Interviewer: A tryptophan in a loop near the end of the chain is the landmark of this site, on a bacterial MPN domain-containing protein.

The target's sequence is: MKQLLELKEPLGIIDSSSALFSKIKRMRINYSQENAIFFYLDTKNKLIKSEVLFKGGLNSCNIDPRTLFRRALKLNSNSIIFAHNHPSGDLTPSDEDCRITGRISKAGEIIGICLLDSVTFNKKEYYSFWKEVED

The starting minibinder is: SSSSRGKKKIAPKDKARLERLEKKLRTMTELEPEEMEDIVEFLQRLQGLIPKEDKDYKRVEDYLKQAIEKGPKSALAVHNLYKAILVLLRYFQ

Modelled complex:
Amino acid sequence: MKQLLELKEPLGIIDSSSALFSKIKRMRINYSQENAIFFYLDTKNKLIKSEVLFKGGLNSCNIDPRTLFRRALKLNSNSIIFAHNHPSGDLTPSDEDCRITGRISKAGEIIGICLLDSVTFNKKEYYSFWKEVED
Amino acid sequence: SSSSRGKKKIAPKDKARLERLEKKLRTMTELEPEEMEDIVEFLQRLQGLIPKEDKDYKRVEDYLKQAIEKGPKSALAVHNLYKAILVLLRYFQ
């Protein structure tokens, strides 16, 4: 199976929601379906890798923490960021989105690979679960 | 340039409680109904220290309304309480 995307450019530091969203906009994403994207970061918030780990109707069953954290451990991640889109473009989190985010957060705390943020995005905007952006 | 000090201050105990709640609610774990009522009352009291015309008053009001509508067994309700706490922490920093 072919890897989804390998970036040769400097990956940079992800220290803000806007920096994260800039990276997402450069990815080739099929917005007609839901995509669960994970960003794996080192101790200095430098991006190790980004990948679309799950596709299709996202729920607690197909967002498998074992798959995610096996990947994160193999990459020697210090922390992760979760991002997903809604095909409708609506950024409002659902109850299921919240349950998924909470489950990943709890698992990350136990394993020692913290979830820094959960973000819902579309082509133009994003919603951050744990940060308020004020302009 | 230094006039941002017009905001009311909150007691150190209240700020510490906001900080503890921010960490507790981050994982969106369901709450017991009595616990949710206590948190809502606490956040409403702090909201009352914000002028009603302030955009942050409306933000907290909206988050609390959504949380109450969803109830203590909803992860989304807990998330809305968390967002209200973030607004209050920023406002009373």

How do they meet?

Designer: Every structure and binding effect here is computed, and none is measured. That tryptophan, target Trp130, touches binder Arg26, Met28, Tyr82 and Leu86. The binder's fourth helix begins against target Asp95 and Cys98, then runs past target Tyr127 to Glu132. Each round makes several swaps in the parent, the best binder so far, and they carry forward only if the variant beats it.

Interviewer: Do Arg26 to Phe, Met28 to His, His79 to Trp and Arg90 to Asn cost us any binding?

Designer: Yes, predicted binding drops sharply, and no reliable pose emerges. In the parent, Arg26 on helix 1 hydrogen-bonds to the target's Leu116 backbone, while loop residue Met28 and His79 on helix 4 rest against target Cys98 and Phe129. Arg90 only grazes the target. New rings may fit poorly, but no single swap can be blamed.

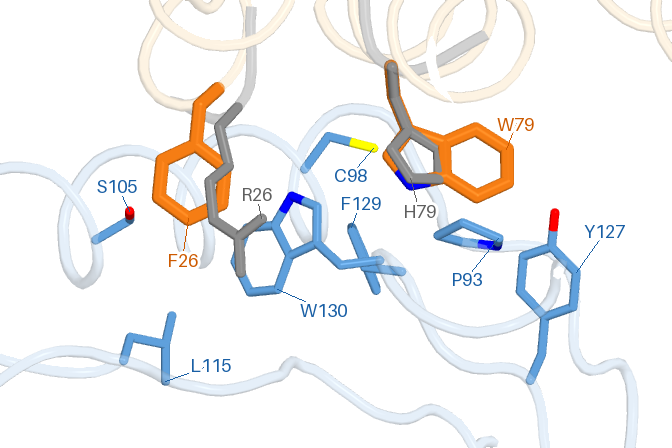
His79 to Trp and Arg26 to Phe near target Tyr127 and Trp130, with old side chains gray, new ones orange and target residues blue. Here and below, any dashes link polar atoms that lie close in one sampled model; the text goes by what most predictions agree on, which may be fewer bonds.

Interviewer: Describe the change in affinity from Arg26 to Trp, Lys55 to Ser and Ala75 to Met.

Designer: Predicted affinity falls steeply. Trp26 still lies against target Trp130 but loses arginine's hydrogen bonds. Met75, at the start of helix 4, loses the backbone hydrogen bond to target Asp95, and binder Met28 sheds much of its packing. Position 55 stays clear of the target, so added bulk at the other two is the likelier cause.

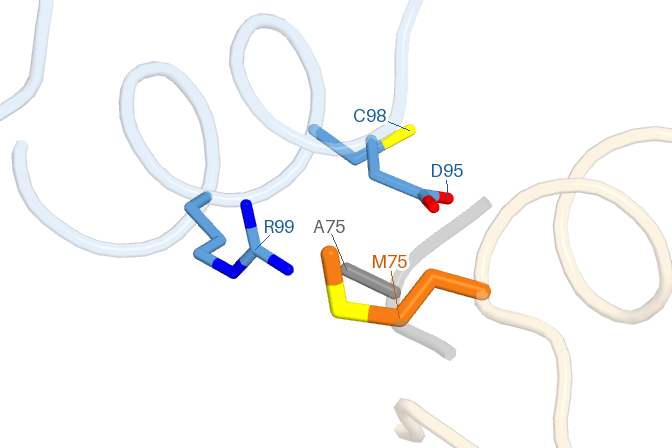
Ala75 to Met beside target Asp95, Cys98 and Arg99.

Interviewer: Do Met28 to Ser, Asn80 to Leu and Tyr82 to Phe raise, lower or preserve binding?

Designer: They lower predicted binding greatly, leaving the pose uncertain. Serine is probably too short to replace Met28 against target Phe129 and Trp130. On helix 4, however, Tyr82 also loses its hydroxyl beside Trp130, and Asn80, which has no stable target contact, turns hydrophobic.

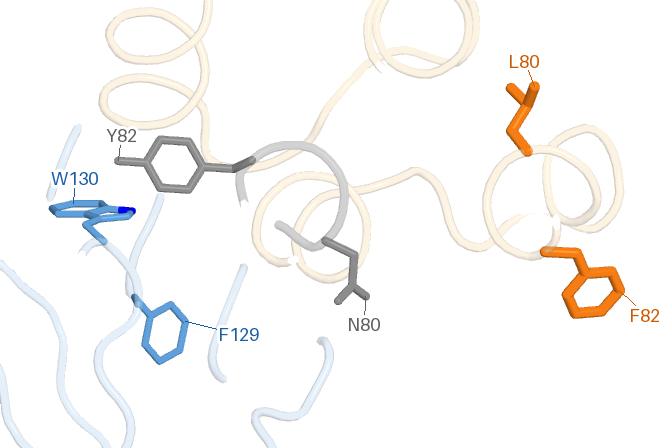
Tyr82 to Phe and Asn80 to Leu, overlaid on the parent's pose near target Phe129 and Trp130.

Interviewer: I wonder how Arg59 to Met, Leu76 to Val and Arg90 to Tyr affect recognition of the target.

Designer: Predicted recognition suffers. Val76, early in helix 4, keeps its hold on target Asp95 but no longer reaches Cys98. Tyr90 settles against target Glu132, which Met59 on helix 3 just brushes. Those additions apparently cannot offset the losses, which include binder Arg26's backbone hydrogen bond to Trp130.

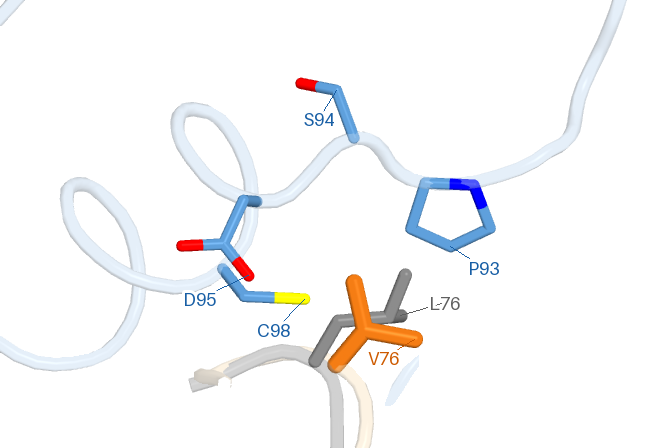
Leu76 to Val near target Pro93, Asp95 and Cys98.

Interviewer: Should I worry about Ala75 to Ile, Tyr82 to Phe and Leu86 to Val?

Designer: Yes, binding is predicted to worsen greatly. Ile75, like methionine, loses the backbone bond to target Asp95, suggesting there is little room here. Phe82 still touches target Trp130, but the shorter Val86, further along helix 4, lets go of Trp130 and Lys131.

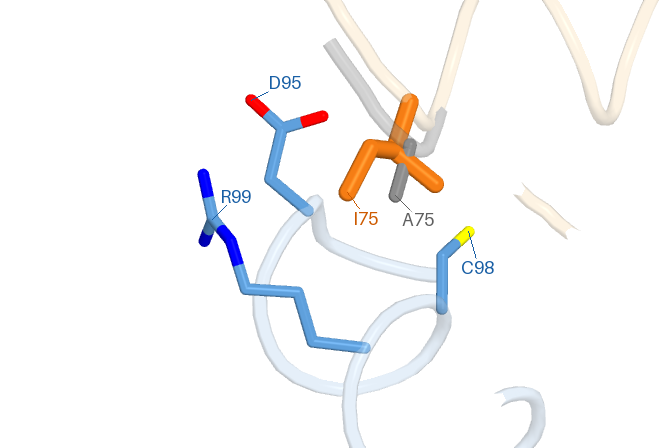
Ala75 to Ile beside target Asp95, Cys98 and Arg99.

Interviewer: Is the combination of Ser74 to Thr, Ala75 to Glu and Lys83 to Val a gain in affinity?

Designer: No, it sharply reduces predicted affinity, and no dependable pose remains. In the parent, loop residue Ser74 and Ala75 both hydrogen-bond to target Asp95, which a glutamate could repel. Valine also cannot reproduce Lys83's bonds from helix 4 to the target backbone, or its salt bridge to Glu132.

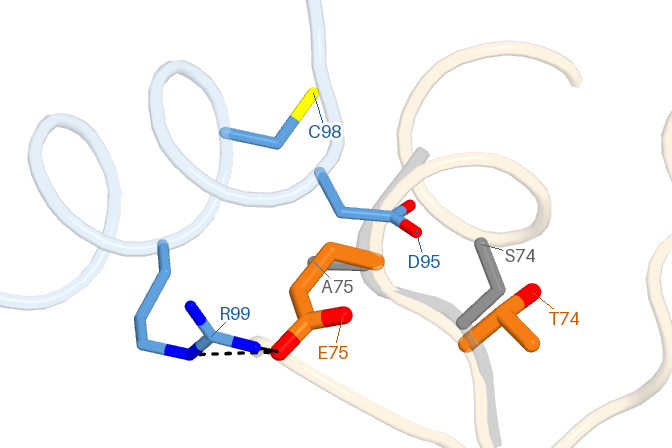
Ala75 to Glu and Ser74 to Thr near target Asp95 and Arg99.

Interviewer: Is there a cost to Arg26 to Tyr, Ala75 to Ser and Leu86 to Ala?

Designer: Yes, predicted binding weakens. The small Ser75 keeps alanine's contacts, so the cost probably lies elsewhere. Tyr26 stays against target Trp130 but trades arginine's hydrogen bonds for a backbone bond to Ser105. Ala86 loses leucine's packing along the target's Trp130 loop.

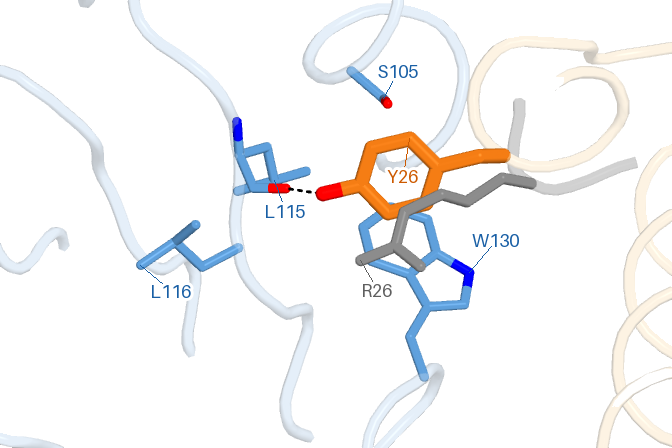
Arg26 to Tyr near target Ser105, Leu116 and Trp130.

Interviewer: What happens to affinity with Arg26 to Ile, Lys55 to Glu, Ser74 to Phe and Leu86 to Met?

Designer: Predicted affinity falls a long way. Ile26 lacks the polar tip that reaches the target's Leu116 backbone, and Phe74 has no hydroxyl to offer Asp95. Either could matter, but without a trustworthy pose I cannot separate them from the other swaps.

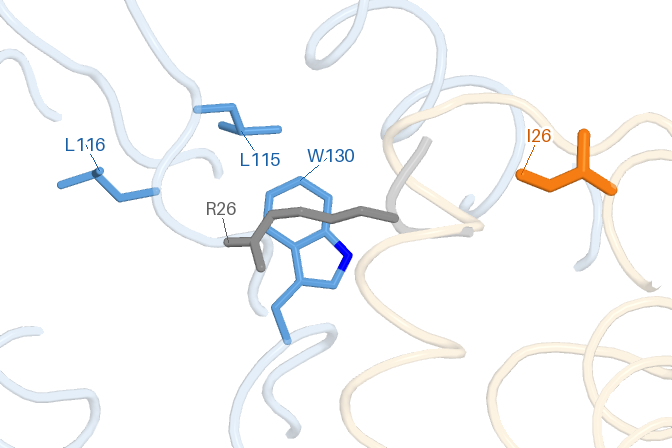
Arg26 to Ile, overlaid on the parent's pose near target Leu116 and Trp130.

Interviewer: Tell me whether Lys65 to Gln, Lys83 to Arg and Leu86 to Trp raise, lower or preserve binding.

Designer: They raise predicted binding, and this variant becomes the parent. Arg83 keeps the salt bridge to target Glu132 and the bonds to the Ser128 and Phe129 backbone, while exchanging a bond to Lys131 for one to Tyr127. Its broad charged tip may suit that cluster of oxygens. Trp86 touches only Glu132, and Gln65 sits off the interface. Binder Thr27 and Thr29 also gain packing on the target helix as Met28 loses some, so the credit belongs to the set.

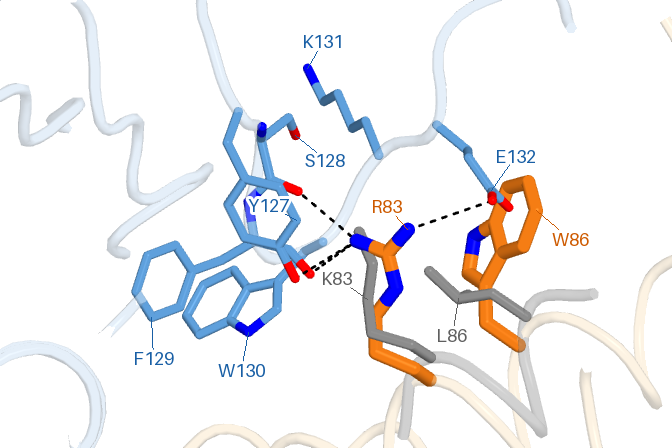
Lys83 to Arg and Leu86 to Trp along target Tyr127 through Glu132.

Interviewer: Help me understand how Arg26 to Lys, Lys55 to Gln, Arg59 to His and Arg83 to Gly affect recognition.

Designer: Predicted recognition looks essentially the same, so the parent stays. Lys26 preserves the positive charge and the contacts with target Ser105 and Trp130. Yet His59 loses this parent's salt bridge to target Glu132, and Gly83 gives up all of arginine's contacts. The contacts do not explain why that is tolerated.

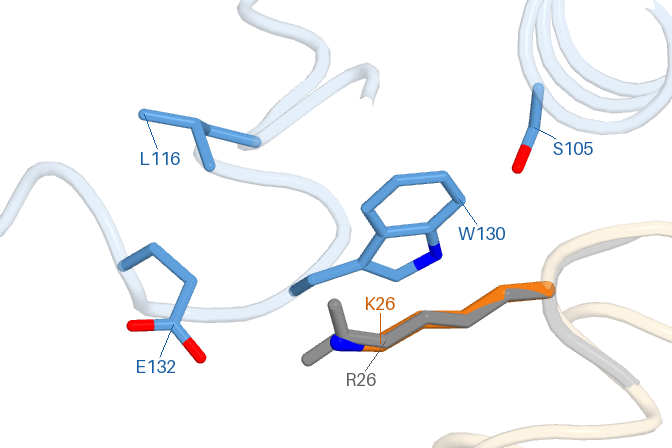
Arg26 to Lys near target Ser105 and Trp130.

Interviewer: Is there reason to worry about Thr27 to Met, Leu76 to Val, His79 to Asn and Arg83 to Phe?

Designer: Yes, binding is predicted to be far weaker. Met27 on helix 1 keeps threonine's partners, but Val76 and Asn79 both lose target Cys98. Asn79 and Phe83 also abandon target Tyr127, despite new contacts in the loop after it. Since glycine at 83 can be tolerated, I suspect the ring's bulk or the losses at 76 and 79.

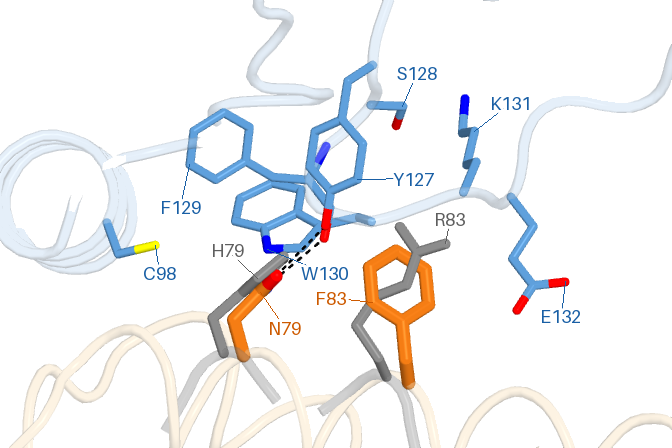
Arg83 to Phe and His79 to Asn near target Cys98, Tyr127 and Phe129.

Interviewer: Do Arg26 to Ile, Lys73 to Glu and Arg83 to Tyr amount to an affinity gain?

Designer: No, they greatly reduce predicted affinity. Tyr83 lies against target Tyr127 and Phe129, but its only polar link is to the Ser128 backbone, so a ring may again be awkward. Ile26 and loop residue Glu73 keep their contacts. All three swaps remove positive charge, which might matter near the target's acidic tail.

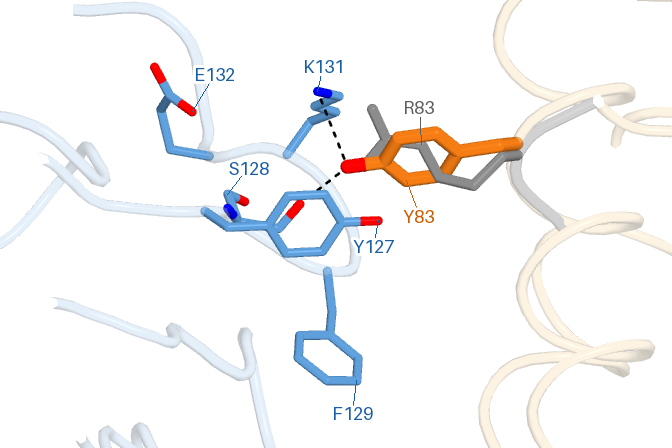
Arg83 to Tyr beside target Tyr127, Ser128 and Phe129.

Interviewer: Do we give up any binding with Ser2 to Thr, Lys73 to Arg, Leu76 to Arg and Tyr82 to Ile?

Designer: Yes, predicted binding declines. Arg76 keeps leucine's contacts and adds target Pro93 and Ser94, though a charge may be costly where leucine fits. Arg73 loses a backbone bond to target Arg99, and Ile82 loses the bond this parent's tyrosine makes to the Trp130 backbone. Thr2 stays off the interface.

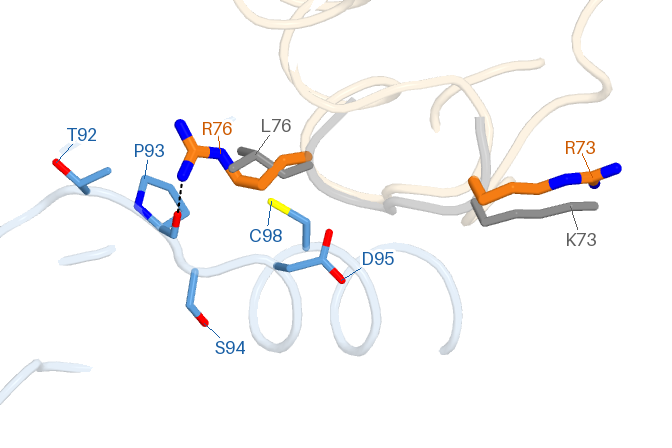
Leu76 to Arg and Lys73 to Arg, with target Pro93, Ser94 and Asp95.

Interviewer: Describe how affinity responds to Arg59 to Glu, Leu76 to Ile, Tyr82 to Lys and Arg83 to Lys.

Designer: Predicted affinity falls heavily. Positions 59 and 83 both lose their salt bridges to target Glu132, and Glu59 may be repelled there. Ile76 loses target Cys98 and the backbone bond to Asp95, perhaps because it branches so near the backbone. Lys82 touches Trp130 without hydrogen-bonding to it.

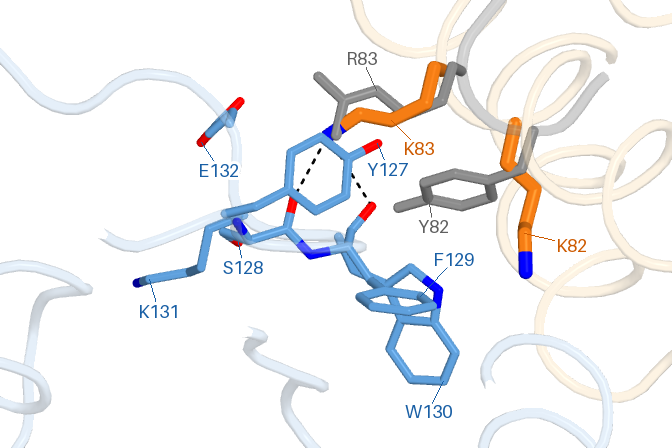
Arg83 to Lys and Tyr82 to Lys near target Tyr127, Trp130 and Glu132.

Interviewer: Is binding raised, lowered or preserved by Ser2 to Asn, Glu34 to Lys, Tyr82 to Asn and Trp86 to Leu?

Designer: Predicted binding is raised, and all four swaps pass into the new parent. The restored Leu86 nestles against target Trp130 and Val133, while Asn82 only skims Trp130. Binder Arg59 and Tyr63 now engage target Glu134, although Arg26 comes near the like charge of target Lys131. Smaller side chains at 82 and 86 may together let the target's tail settle differently. Asn2 and Lys34, on helix 2, make no lasting contact, but the charge reversal could help from a distance.

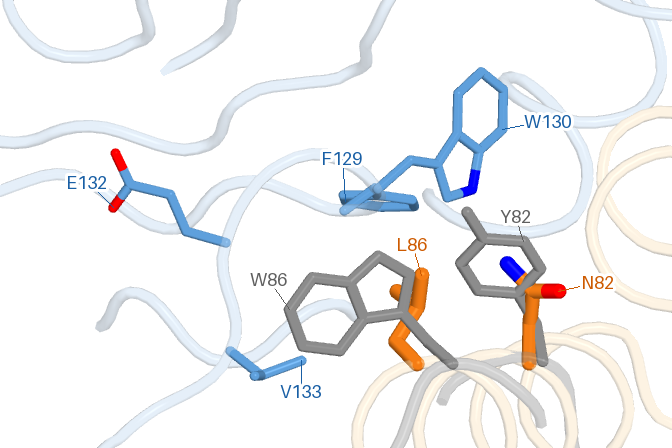
Trp86 to Leu and Tyr82 to Asn near target Trp130 and Val133.

Interviewer: I wonder what Thr27 to Ile, Arg59 to Glu, Tyr63 to Phe and Asn82 to Tyr do to recognition.

Designer: Recognition is predicted to suffer. Glu59 and Phe63 both release the target's acidic tail, plausibly because one reverses its charge and the other lacks the hydroxyl that bonds to Glu134. Ile27 keeps the same partners. Tyr82 regains its bond to the target's Trp130 backbone, but binder Arg83 leaves Tyr127.

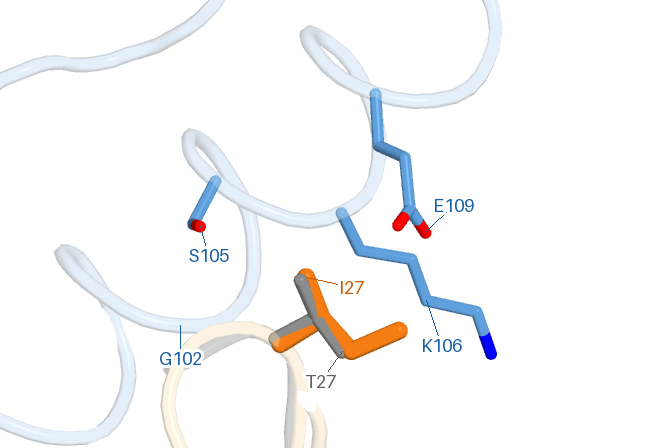
Thr27 to Ile against target Ser105, Lys106 and Glu109.

Interviewer: Should Arg26 to Phe, Tyr63 to Asp, Lys73 to Arg and Leu76 to Glu concern me?

Designer: Yes, binding is predicted to worsen severely, with no convincing pose. In the parent, Tyr63 meets target Glu134 and Leu76 meets Asp95, so both new acids would probably face repulsion. Phe26 also removes the charge beside target Trp130, while Lys73 has little contact to lose.

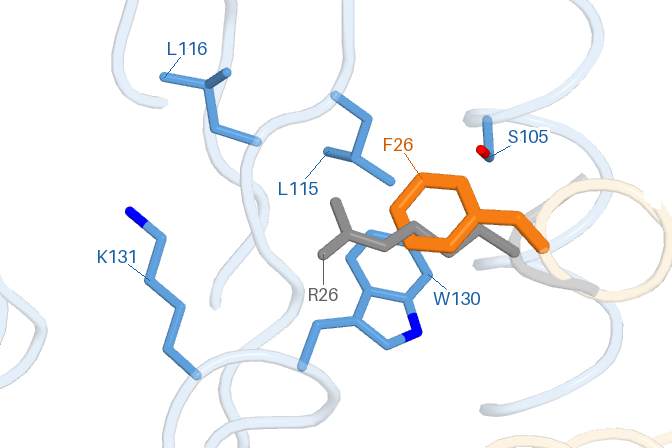
Arg26 to Phe near target Trp130 and Lys131.

Interviewer: Do we gain affinity from Arg26 to Leu, Arg59 to Lys, Lys73 to Met and Leu86 to Thr?

Designer: No, predicted affinity is reduced. Thr86 keeps target Val133 but loses Trp130. Lys59 reaches only the target's Glu134 backbone, while binder Tyr63 leaves that residue and Arg83 loses its salt bridge to it. Leu26 retains its packing and Met73 gains a backbone bond to target Arg99, so a looser hold on the tail seems the likelier cause.

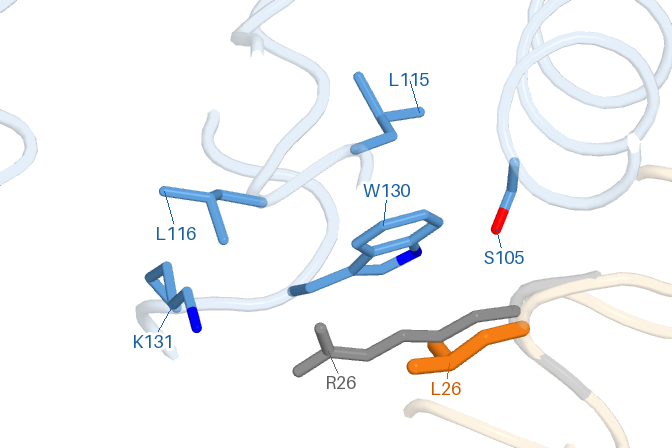
Arg26 to Leu near target Ser105, Trp130 and Lys131.

Interviewer: Which design comes out best?

Designer: The parent from round fifteen, predicted to bind far better than the start, in a well-defined pose. It carries Ser2 to Asn, Glu34 to Lys, Lys65 to Gln, Tyr82 to Asn and Lys83 to Arg, with the original leucine back at 86.

Its sequence is: SNSSRGKKKIAPKDKARLERLEKKLRTMTELEPKEMEDIVEFLQRLQGLIPKEDKDYKRVEDYLQQAIEKGPKSALAVHNLNRAILVLLRYFQ

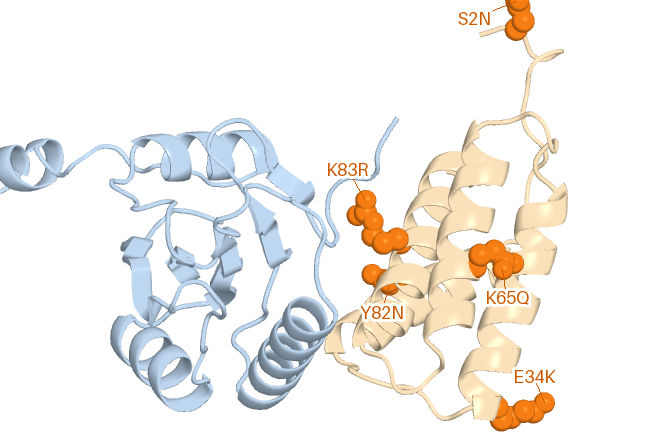
The final complex, with the target pale blue, the binder pale orange and side chains that differ from the start as orange spheres.

Interviewer: So what does this target want from a binder?

Designer: Swaps always come in groups here, so each preference is an inference. At target Asp95 and Cys98, the predictions favor serine at binder position 74, a small residue at 75 and leucine at 76. Binder His79 and Arg83 hydrogen-bond to target Tyr127, although the glycine result suggests Arg83 is not essential.

Around target Trp130, they favor arginine or lysine at binder position 26 and leucine at 86, paired with a small polar residue at 82. Binder Thr27 and Thr29 rest on the target helix. The acidic tail appears to want positive charges and hydrogen-bond donors, supplied by binder Arg59, Tyr63, Arg83 and Arg90.

On the binder, the predictions argue against bulk at 74 or 75, hydrophobic replacements at 26, aromatic rings at 83, and acids at 59, 63, 75 or 76, where they would face the target's own negative charges.